# Editing a minibinder against a Fur-family nickel uptake regulator

Target, a Fur-family nickel uptake regulator from Streptoalloteichus: MDTSLRRTLHERGMRMTPQRQLVLDAVRDLEHATPEQICQHVQRTAPTVNITTIYRTLDLMERLGLVRHTHLGHGAPVYSVEDHEHVHLVCHRCGHVDEVPCETLSGLVEQLRHDRGFNLDATHVALHGVCAGCVTTPDKPGEPT

Starting binder: NEAQKEFLEAHYEYLIEEYNFIKKLKKMLKKSKSKKEKKIIRKAIRYFKKELKEQMLIYKQNLEVYLKENQ

A model of the two together, with the target as the first chain:
Amino acid sequence: MDTSLRRTLHERGMRMTPQRQLVLDAVRDLEHATPEQICQHVQRTAPTVNITTIYRTLDLMERLGLVRHTHLGHGAPVYSVEDHEHVHLVCHRCGHVDEVPCETLSGLVEQLRHDRGFNLDATHVALHGVCAGCVTTPDKPGEPT
Amino acid sequence: NEAQKEFLEAHYEYLIEEYNFIKKLKKMLKKSKSKKEKKIIRKAIRYFKKELKEQMLIYKQNLEVYLKENQ
Repeated sequence: MDTSLRRTLHERGMRMTPQRQLVLDAVRDLEHATPEQICQHVQRTAPTVNITTIYRTLDLMERLGLVRHTHLGHGAPVYSVEDHEHVHLVCHRCGHVDEVPCETLSGLVEQLRHDRGFNLDATHVALHGVCAGCVTTPDKPGEPT
Repeated sequence: NEAQKEFLEAHYEYLIEEYNFIKKLKKMLKKSKSKKEKKIIRKAIRYFKKELKEQMLIYKQNLEVYLKENQ
């Protein structure tokens, strides 16, 4: 009885509020969005939500393992739904984020494990480079990396 | 708009469910014979009442905006 009661109360307290669900839906819909972009998206449905609430909600969701953030360089972090199956490809020319299966790195994972005993966590790897679109476009001199 | 209406409807249902859960907890408190169990239930009632109050305010604020925009 007491064990069931504690479990019921815990599960009820962890229940997603409608406002938190809106934020999670926005993260999923926008893919790689800043908190400001998420806020603007949520405000279409819940106009009274402010940016402080968005930051607080994203922090909670990250602690719960529902979302994660990535830095795309010098700008604000972007948020996406937690994904244990993909590696991010970040173009440092245009900032585009693409996703490839973690298995794409399986050879590297095995090599590091075999050669150095290092267990690479491919789900927390971001690979920076130049996307196909930017490679086919002439470079502008002096652009910082 | 339709997304605002759907959100308000979902939020209203959430409030009703939370209110009913608090009533269920009050009923359980009255029936409980265990001092330790009663203490747990009292703490839960306080927590969910505070949560309900906060969510009612958020609902009211968003409802007011919705009604103003649809006059």

Nothing here was measured: all structures and binding effects are computational predictions.

## Design 1

The binder with serine in place of His11 and leucine in place of Ile40 was predicted to be a stronger hit than the starting sequence. Leu40, on its second helix, kept isoleucine's contacts with target Leu5 and Arg6 and also reached Leu9, while binder Met28 joined in against Leu5. Ser11 only grazed target Pro18, where histidine had rested, and binder Glu18 lost its salt bridge to target Arg15.

Fuller hydrophobic packing may explain the gain, though neither edit was tested alone. This design became the template, the best so far and the basis for further edits.

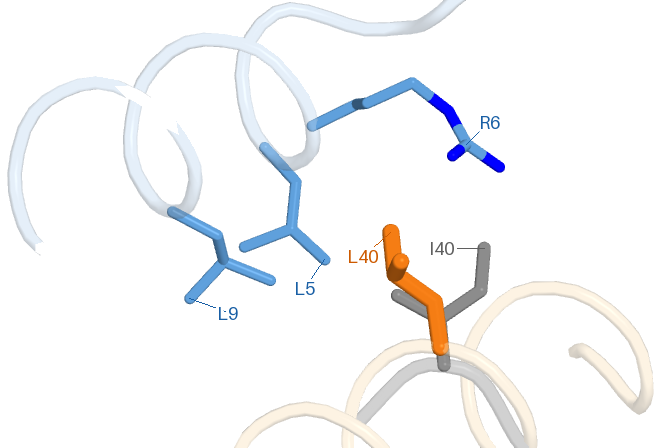
Leucine (orange) in place of Ile40 (gray), with target Leu5, Arg6 and Leu9 (blue). These views use one predicted model apiece and draw its polar contacts as dashes; the description keeps to bonds found in a majority of the models.

## Design 2

Were the binder to take on asparagine in place of Tyr14, the predicted result would be improved binding. Tyrosine had lain against target Arg15, Thr17 and Pro18. The smaller asparagine kept Pro18 and hydrogen-bonded to Arg15, whose salt bridge passed from binder Glu17 to Glu18.

Binder Gln55 and Val65 lost some packing, so a well-placed polar group seemed to matter more here than bulk. The edit entered the template.

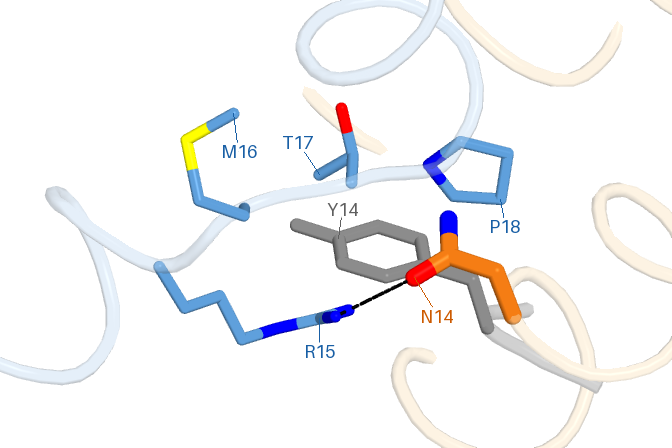
Asparagine in place of Tyr14, beside target Arg15, Thr17 and Pro18.

## Design 3

Predicted affinity following leucine in place of Gln4, with the template as reference, was maintained. Glutamine had rested on target Thr45, whereas leucine only brushed Thr45, Ala46 and Pro47. Binder Ala3 picked up a contact with Thr45 as Phe7 lost one, perhaps an even exchange. The template kept Gln4.

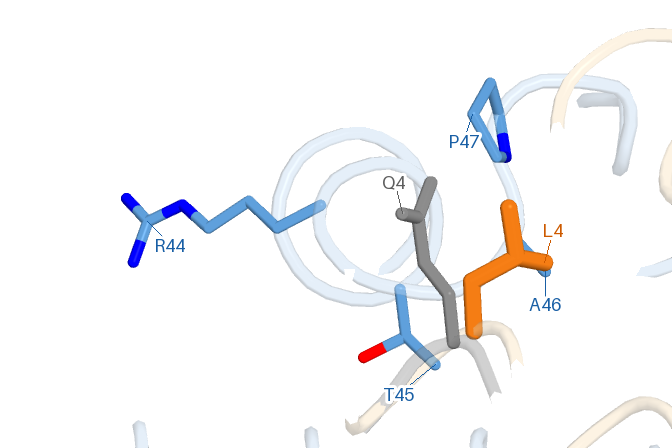
Leucine in place of Gln4, near target Thr45, Ala46 and Pro47.

## Design 4

As a result of leucine in place of Ala3 and tyrosine in place of Phe48, predicted affinity was lost. Position 3 stayed marginal to the interface. Phe48 had lain against target Arg12 and Gly13; tyrosine kept Arg12 and hydrogen-bonded to the backbone of Leu9 and Gly13, but binder Leu25 came away from Leu9.

A new hydrogen bond must repay the cost of stripping water from its partners, and these may not have. Neither edit was kept.

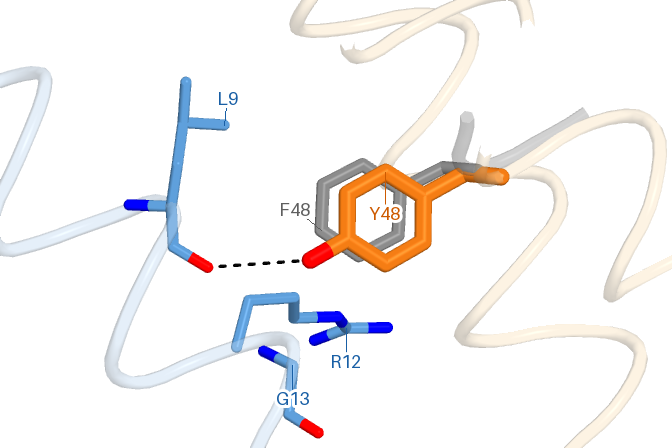
Tyrosine in place of Phe48, with target Leu9, Arg12 and Gly13.

## Design 5

With isoleucine in place of Phe7, the interface was predicted to become far weaker. The phenylalanine ring had nestled among target Pro18, Gln19, Leu22, Thr45 and Ala46. The variant could not be placed reliably on the target, so its contacts are unknown. A shorter, branched side chain probably could not fill that site, and Phe7 stayed.

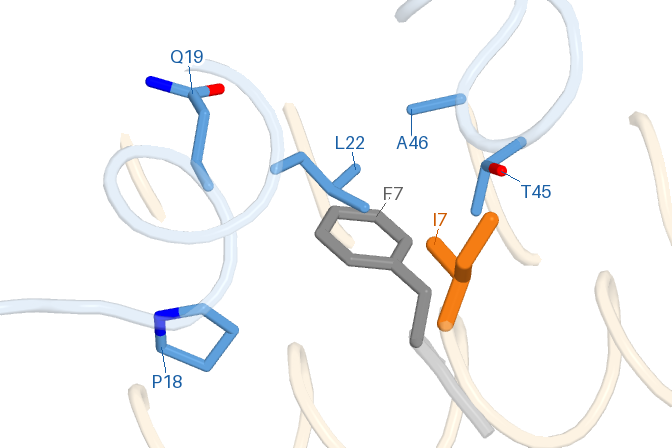
Isoleucine in place of Phe7, laid onto the earlier design's pose among target Pro18, Gln19, Leu22, Thr45 and Ala46.

## Design 6

The binder with glutamate in place of Ser11, serine in place of Asn14, and glycine in place of both Leu25 and Glu54 was a far weaker predicted hit than the template. Ser14 lacked the hydrogen bond to target Arg15, Gly25 gave up target Leu9, and binder Glu17 lost its backbone hydrogen bond to target Arg12. Positions 11 and 54 had little contact before or after.

Glycine also tends to destabilize helices, so several causes were plausible. The template stood.

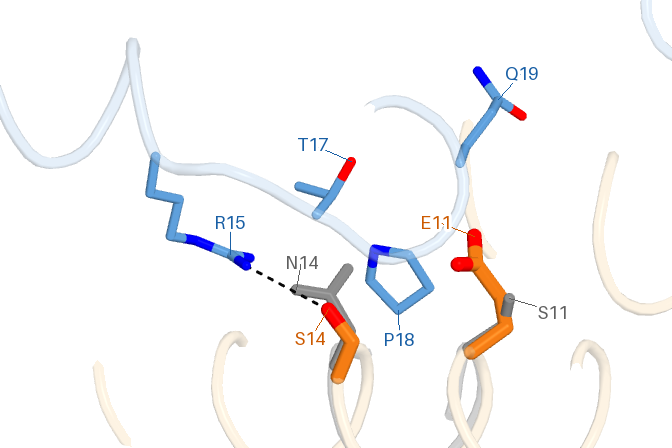
Serine in place of Asn14 and glutamate in place of Ser11, near target Arg15, Pro18 and Gln19.

## Design 7

Were the binder to take on glutamine in place of Glu18 and isoleucine in place of Phe21, the expected result would be a large loss of binding. Glu18 had formed salt bridges with target Arg12 and Arg15, and Phe21 had covered Leu9 and Arg12. Both replacements merely skimmed Arg15.

New salt bridges from binder Glu17 and Glu51 apparently could not make up for removing the charge and the ring together. Both edits were dropped.

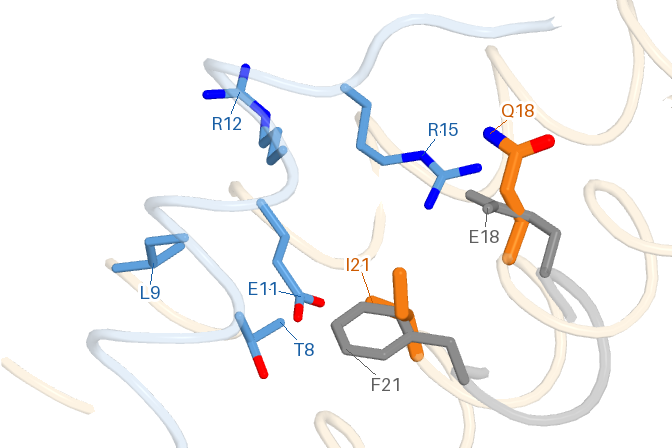
Isoleucine in place of Phe21 and glutamine in place of Glu18, with target Leu9, Arg12 and Arg15.

## Design 8

Following lysine in place of Ala10, arginine in place of Lys30, glutamate in place of Lys36 and leucine in place of Ile58, predicted affinity increased over the template's. Isoleucine had only loosely approached the target, but Leu58 settled against its Gln19 and Val49. Binder Val65 regained target Pro47, while Met28 left Leu5. Lys10 lay on target Pro18 as alanine had, and Arg30 and Glu36 made no lasting contact.

Leucine, which branches farther from the backbone, may have fitted better, but its effect was not isolated. All four edits entered the template.

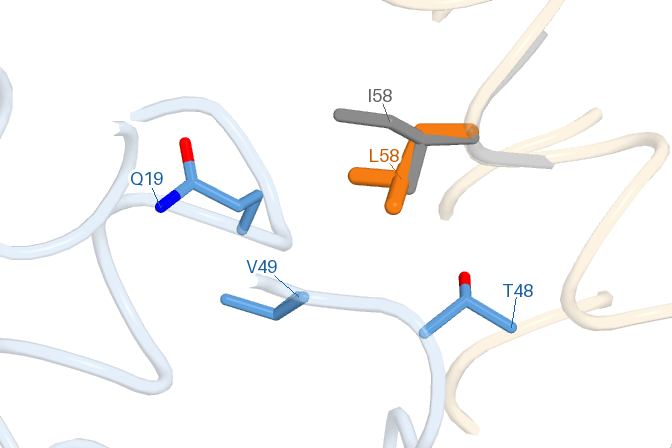
Leucine in place of Ile58, with target Gln19, Thr48 and Val49.

## Design 9

As a result of alanine in place of Glu69, predicted affinity was neither gained nor lost. Neither residue engaged the target from this spot near the binder's C-terminus. A distant hydrogen bond appeared between binder Gln4 and the backbone of target Arg44, without evident benefit. Glu69 remained.

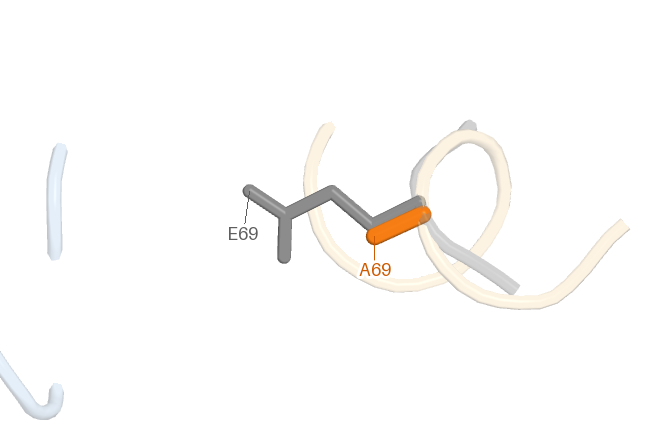
Alanine in place of Glu69, with no target residue close enough to draw.

## Design 10

With leucine in place of Gln4, now on the newer template, the modelled interface became neither stronger nor weaker. Leucine traded glutamine's contact with target Thr45 for one with Pro47, which binder Val65 gave up. As before, Thr45 passed from binder Phe7 to Ala3. Contacts seemed to be redistributed rather than added, and the edit was set aside.

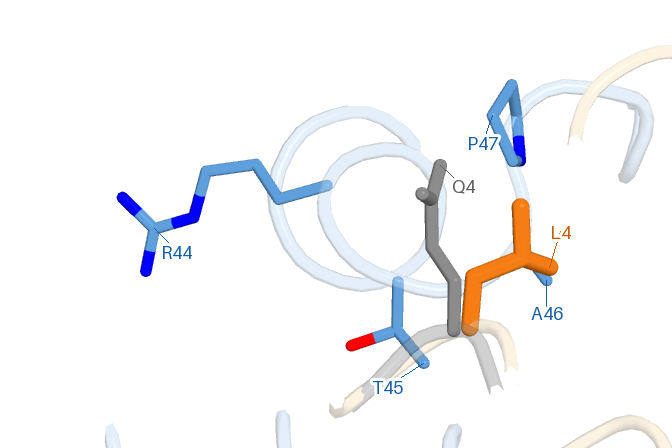
Leucine in place of Gln4, beside target Thr45 and Pro47.

## Design 11

The binder with alanine in place of Leu57 was predicted to be a comparable hit to the template. Unlike neighbouring Leu58, this position made no lasting target contact with either side chain, which probably explains the tolerance. The template was unchanged.

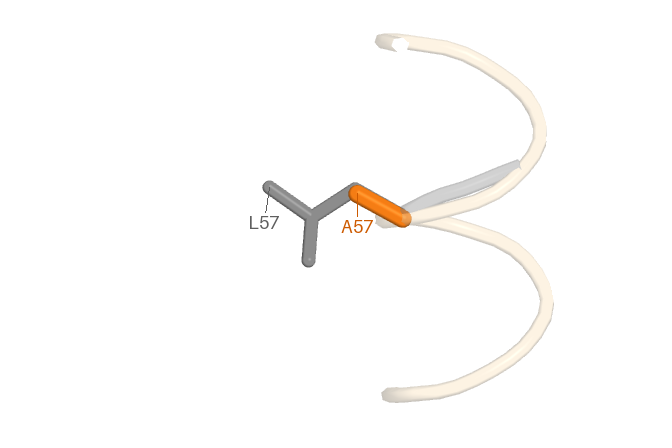
Alanine in place of Leu57, with no target residue near enough to show.

## Design 12

Were the binder to take on arginine in place of Ala3 and aspartate in place of Gln55, no change in binding would be expected. Arg3 only brushed target Thr45, like alanine, and Asp55 lost glutamine's faint contact with target Thr17. The salt bridge to target Arg12 moved from binder Glu18 to Glu17, so that arginine still had an acidic partner. Neither edit was adopted.

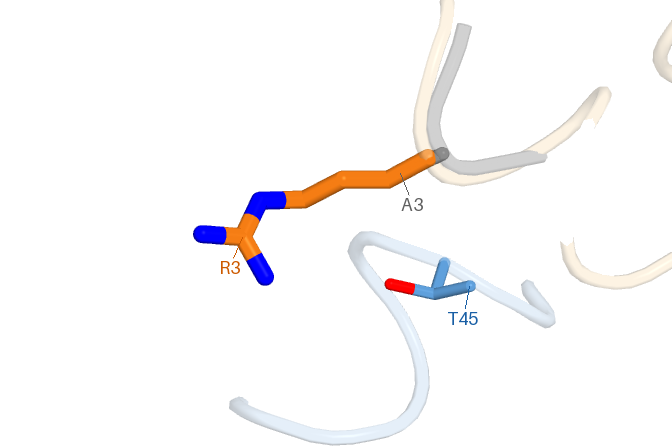
Arginine in place of Ala3, near target Thr45.

## Design 13

Following tryptophan in place of both Glu17 and Phe48, serine in place of Glu54 and glutamate in place of Val65, predicted affinity decreased relative to the template. Trp17 lay against target Arg12 and Arg15 without the former backbone hydrogen bond, and binder Glu18 lost its salt bridges to those arginines. Ser54 gave up a salt bridge to target Arg56. Trp48 and Glu65 kept their predecessors' contacts, but binder Leu25 left target Leu9.

Larger rings seemed a poor exchange for charge pairing, though no single edit could be blamed. None was kept.

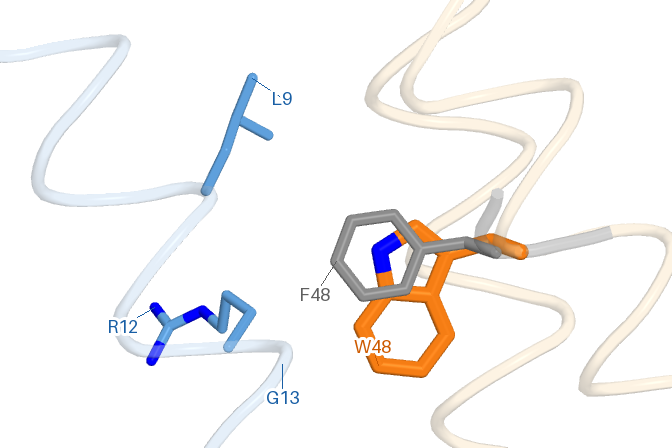
Tryptophan in place of Phe48, with target Leu9, Arg12 and Gly13.

## Design 14

As a result of valine in place of Leu40, leucine in place of Ala44, tyrosine in place of Phe48 and isoleucine in place of Leu58, much predicted affinity was lost. Val40 no longer reached target Leu5, Arg6 or Leu9, Tyr48 lost Gly13, and Ile58 only skimmed Gln19 and Thr48.

Leu44 still met target Leu9, but binder Phe21 and Leu25 no longer did, suggesting that the larger side chain crowded them out. The edits were confounded, and all were discarded.

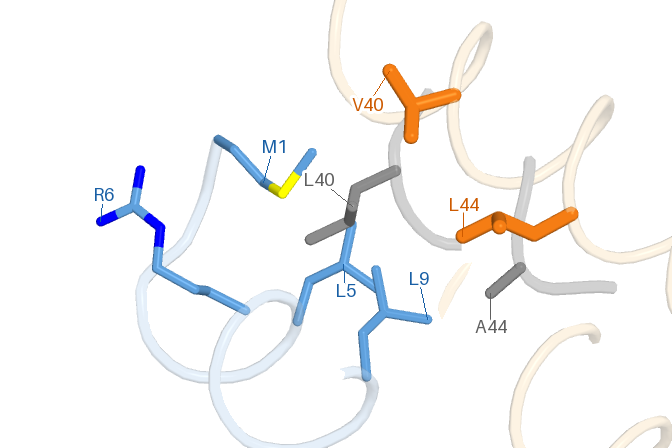
Valine in place of Leu40 and leucine in place of Ala44, near target Met1, Leu5, Arg6 and Leu9.

## Design 15

With leucine in place of Ile41, the predicted interface became neither stronger nor weaker. Both isomers rested on target Leu5, so hydrophobic character appeared to matter more than branching here. Ile41 stayed.

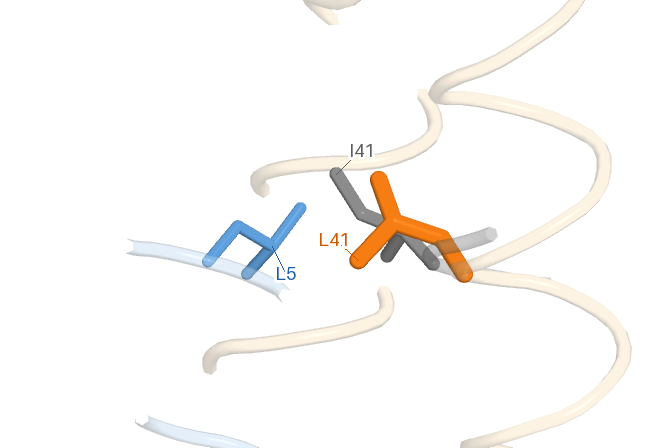
Leucine in place of Ile41, beside target Leu5.

## Design 16

The binder with arginine in place of Ala3 and lysine in place of Glu37 was a comparable predicted hit to the template. Arg3 again only grazed target Thr45. Lys37 kept the contact with target Leu5 and removed a like-charge pairing with Asp2, but formed no salt bridge. That repulsion may have cost little, and the template stood.

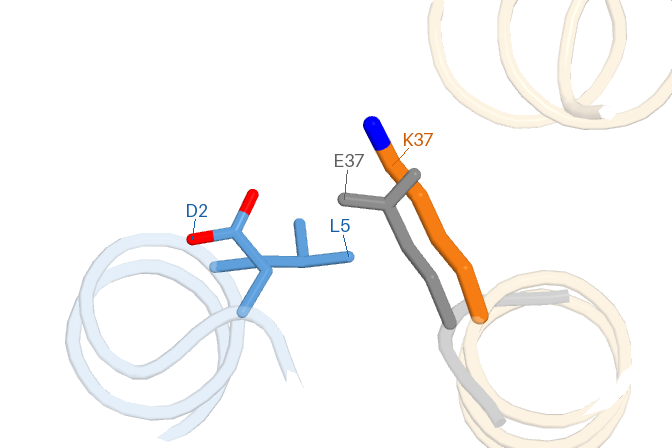
Lysine in place of Glu37, with target Asp2 and Leu5.

## Design 17

Were the binder to take on leucine in place of Lys10, binding would be expected to stay about the same. Leucine lay on target Pro18, as lysine and alanine had, so the contact seemed not to need a charge. Binder Glu36 also met target Met1, to no apparent effect. Lys10 was retained.

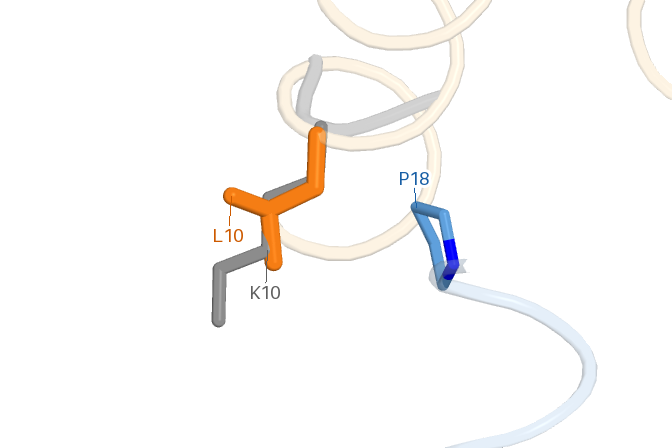
Leucine in place of Lys10, beside target Pro18.

## Design 18

Predicted affinity following valine in place of Phe7, with the template as reference, decreased sharply. Valine held on to target Leu22 and Thr45 but lost Pro18, Gln19 and Ala46. Together with the isoleucine result, this suggested that the site needs the reach and breadth of the ring. Phe7 stayed.

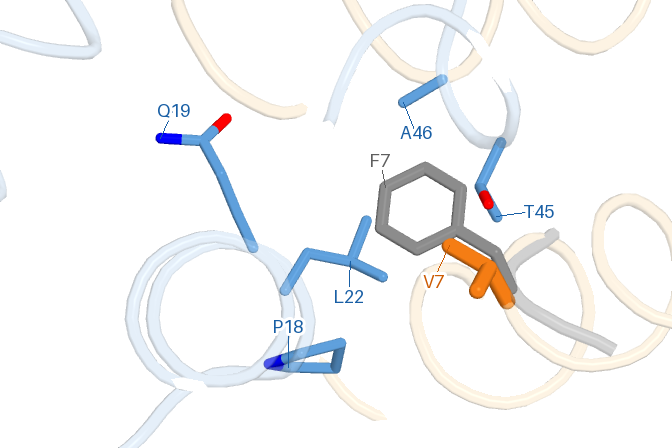
Valine in place of Phe7, among target Pro18, Gln19, Leu22, Thr45 and Ala46.

## Design 19

As a result of proline in place of Asn14 and arginine in place of Glu37, predicted affinity was lost. Arg37 kept target Leu5 and turned the repulsion with Asp2 into a salt bridge, although binder Glu36 now sat near that aspartate. Pro14 kept target Pro18 but lost the hydrogen bond to Arg15.

Proline also disrupts helices, making it the likelier cause, though it was not tested alone. Neither edit was kept.

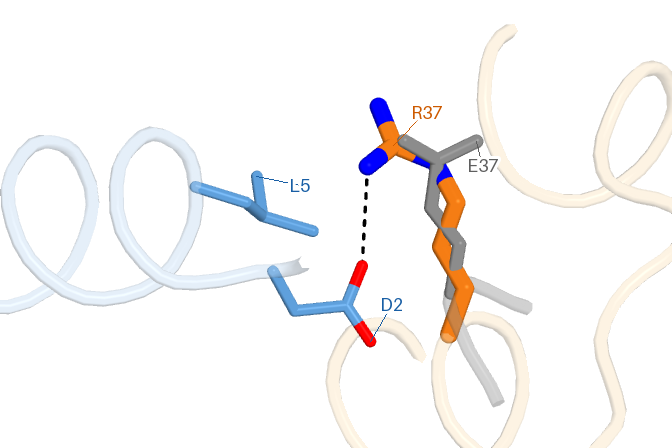
Arginine in place of Glu37, with target Asp2 and Leu5.

## What the predictions favor

The best binder overall was design 8, which carried the edits of designs 1 and 2 along with its own. It was predicted to bind far better than the start, with a confidently modelled interface.

Final binder: NEAQKEFLEKSYENLIEEYNFIKKLKKMLRKSKSKEEKKLIRKAIRYFKKELKEQMLLYKQNLEVYLKENQ

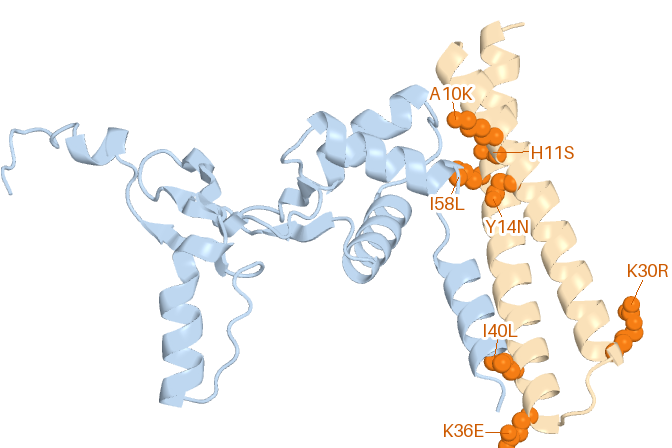
The whole final complex, with the target pale blue, the binder pale orange and side chains that differ from the start as orange spheres.

The predictions favored phenylalanine at binder position 7, against target Pro18, Gln19, Leu22, Thr45 and Ala46. Around target Leu5 and Leu9, they favored a hydrophobic cluster of binder Phe21, Leu25, Leu40, a small Ala44, and isoleucine or leucine at 41. Binder Phe48 suited target Arg12 and Gly13, and Leu58 suited Gln19 and Val49. Apart from positions 7 and 41, these preferences rested on combined edits.

For target Arg12 and Arg15, the favored partners were polar: Asn14 for its hydrogen bond, with acidic Glu17 and Glu18 nearby. Binder Glu51 and Glu54 paired with target Arg20 and Arg56, and Asn62, never edited, hydrogen-bonded to Thr48. Binder positions 3, 4, 10, 55, 57 and 69 tolerated some change without predicted gain.

The clearest thing to avoid was a smaller, branched residue at position 7. More tentatively, the predictions disfavored glycine or proline within the helices, larger rings at 48, and loss of the acids facing the target's arginines.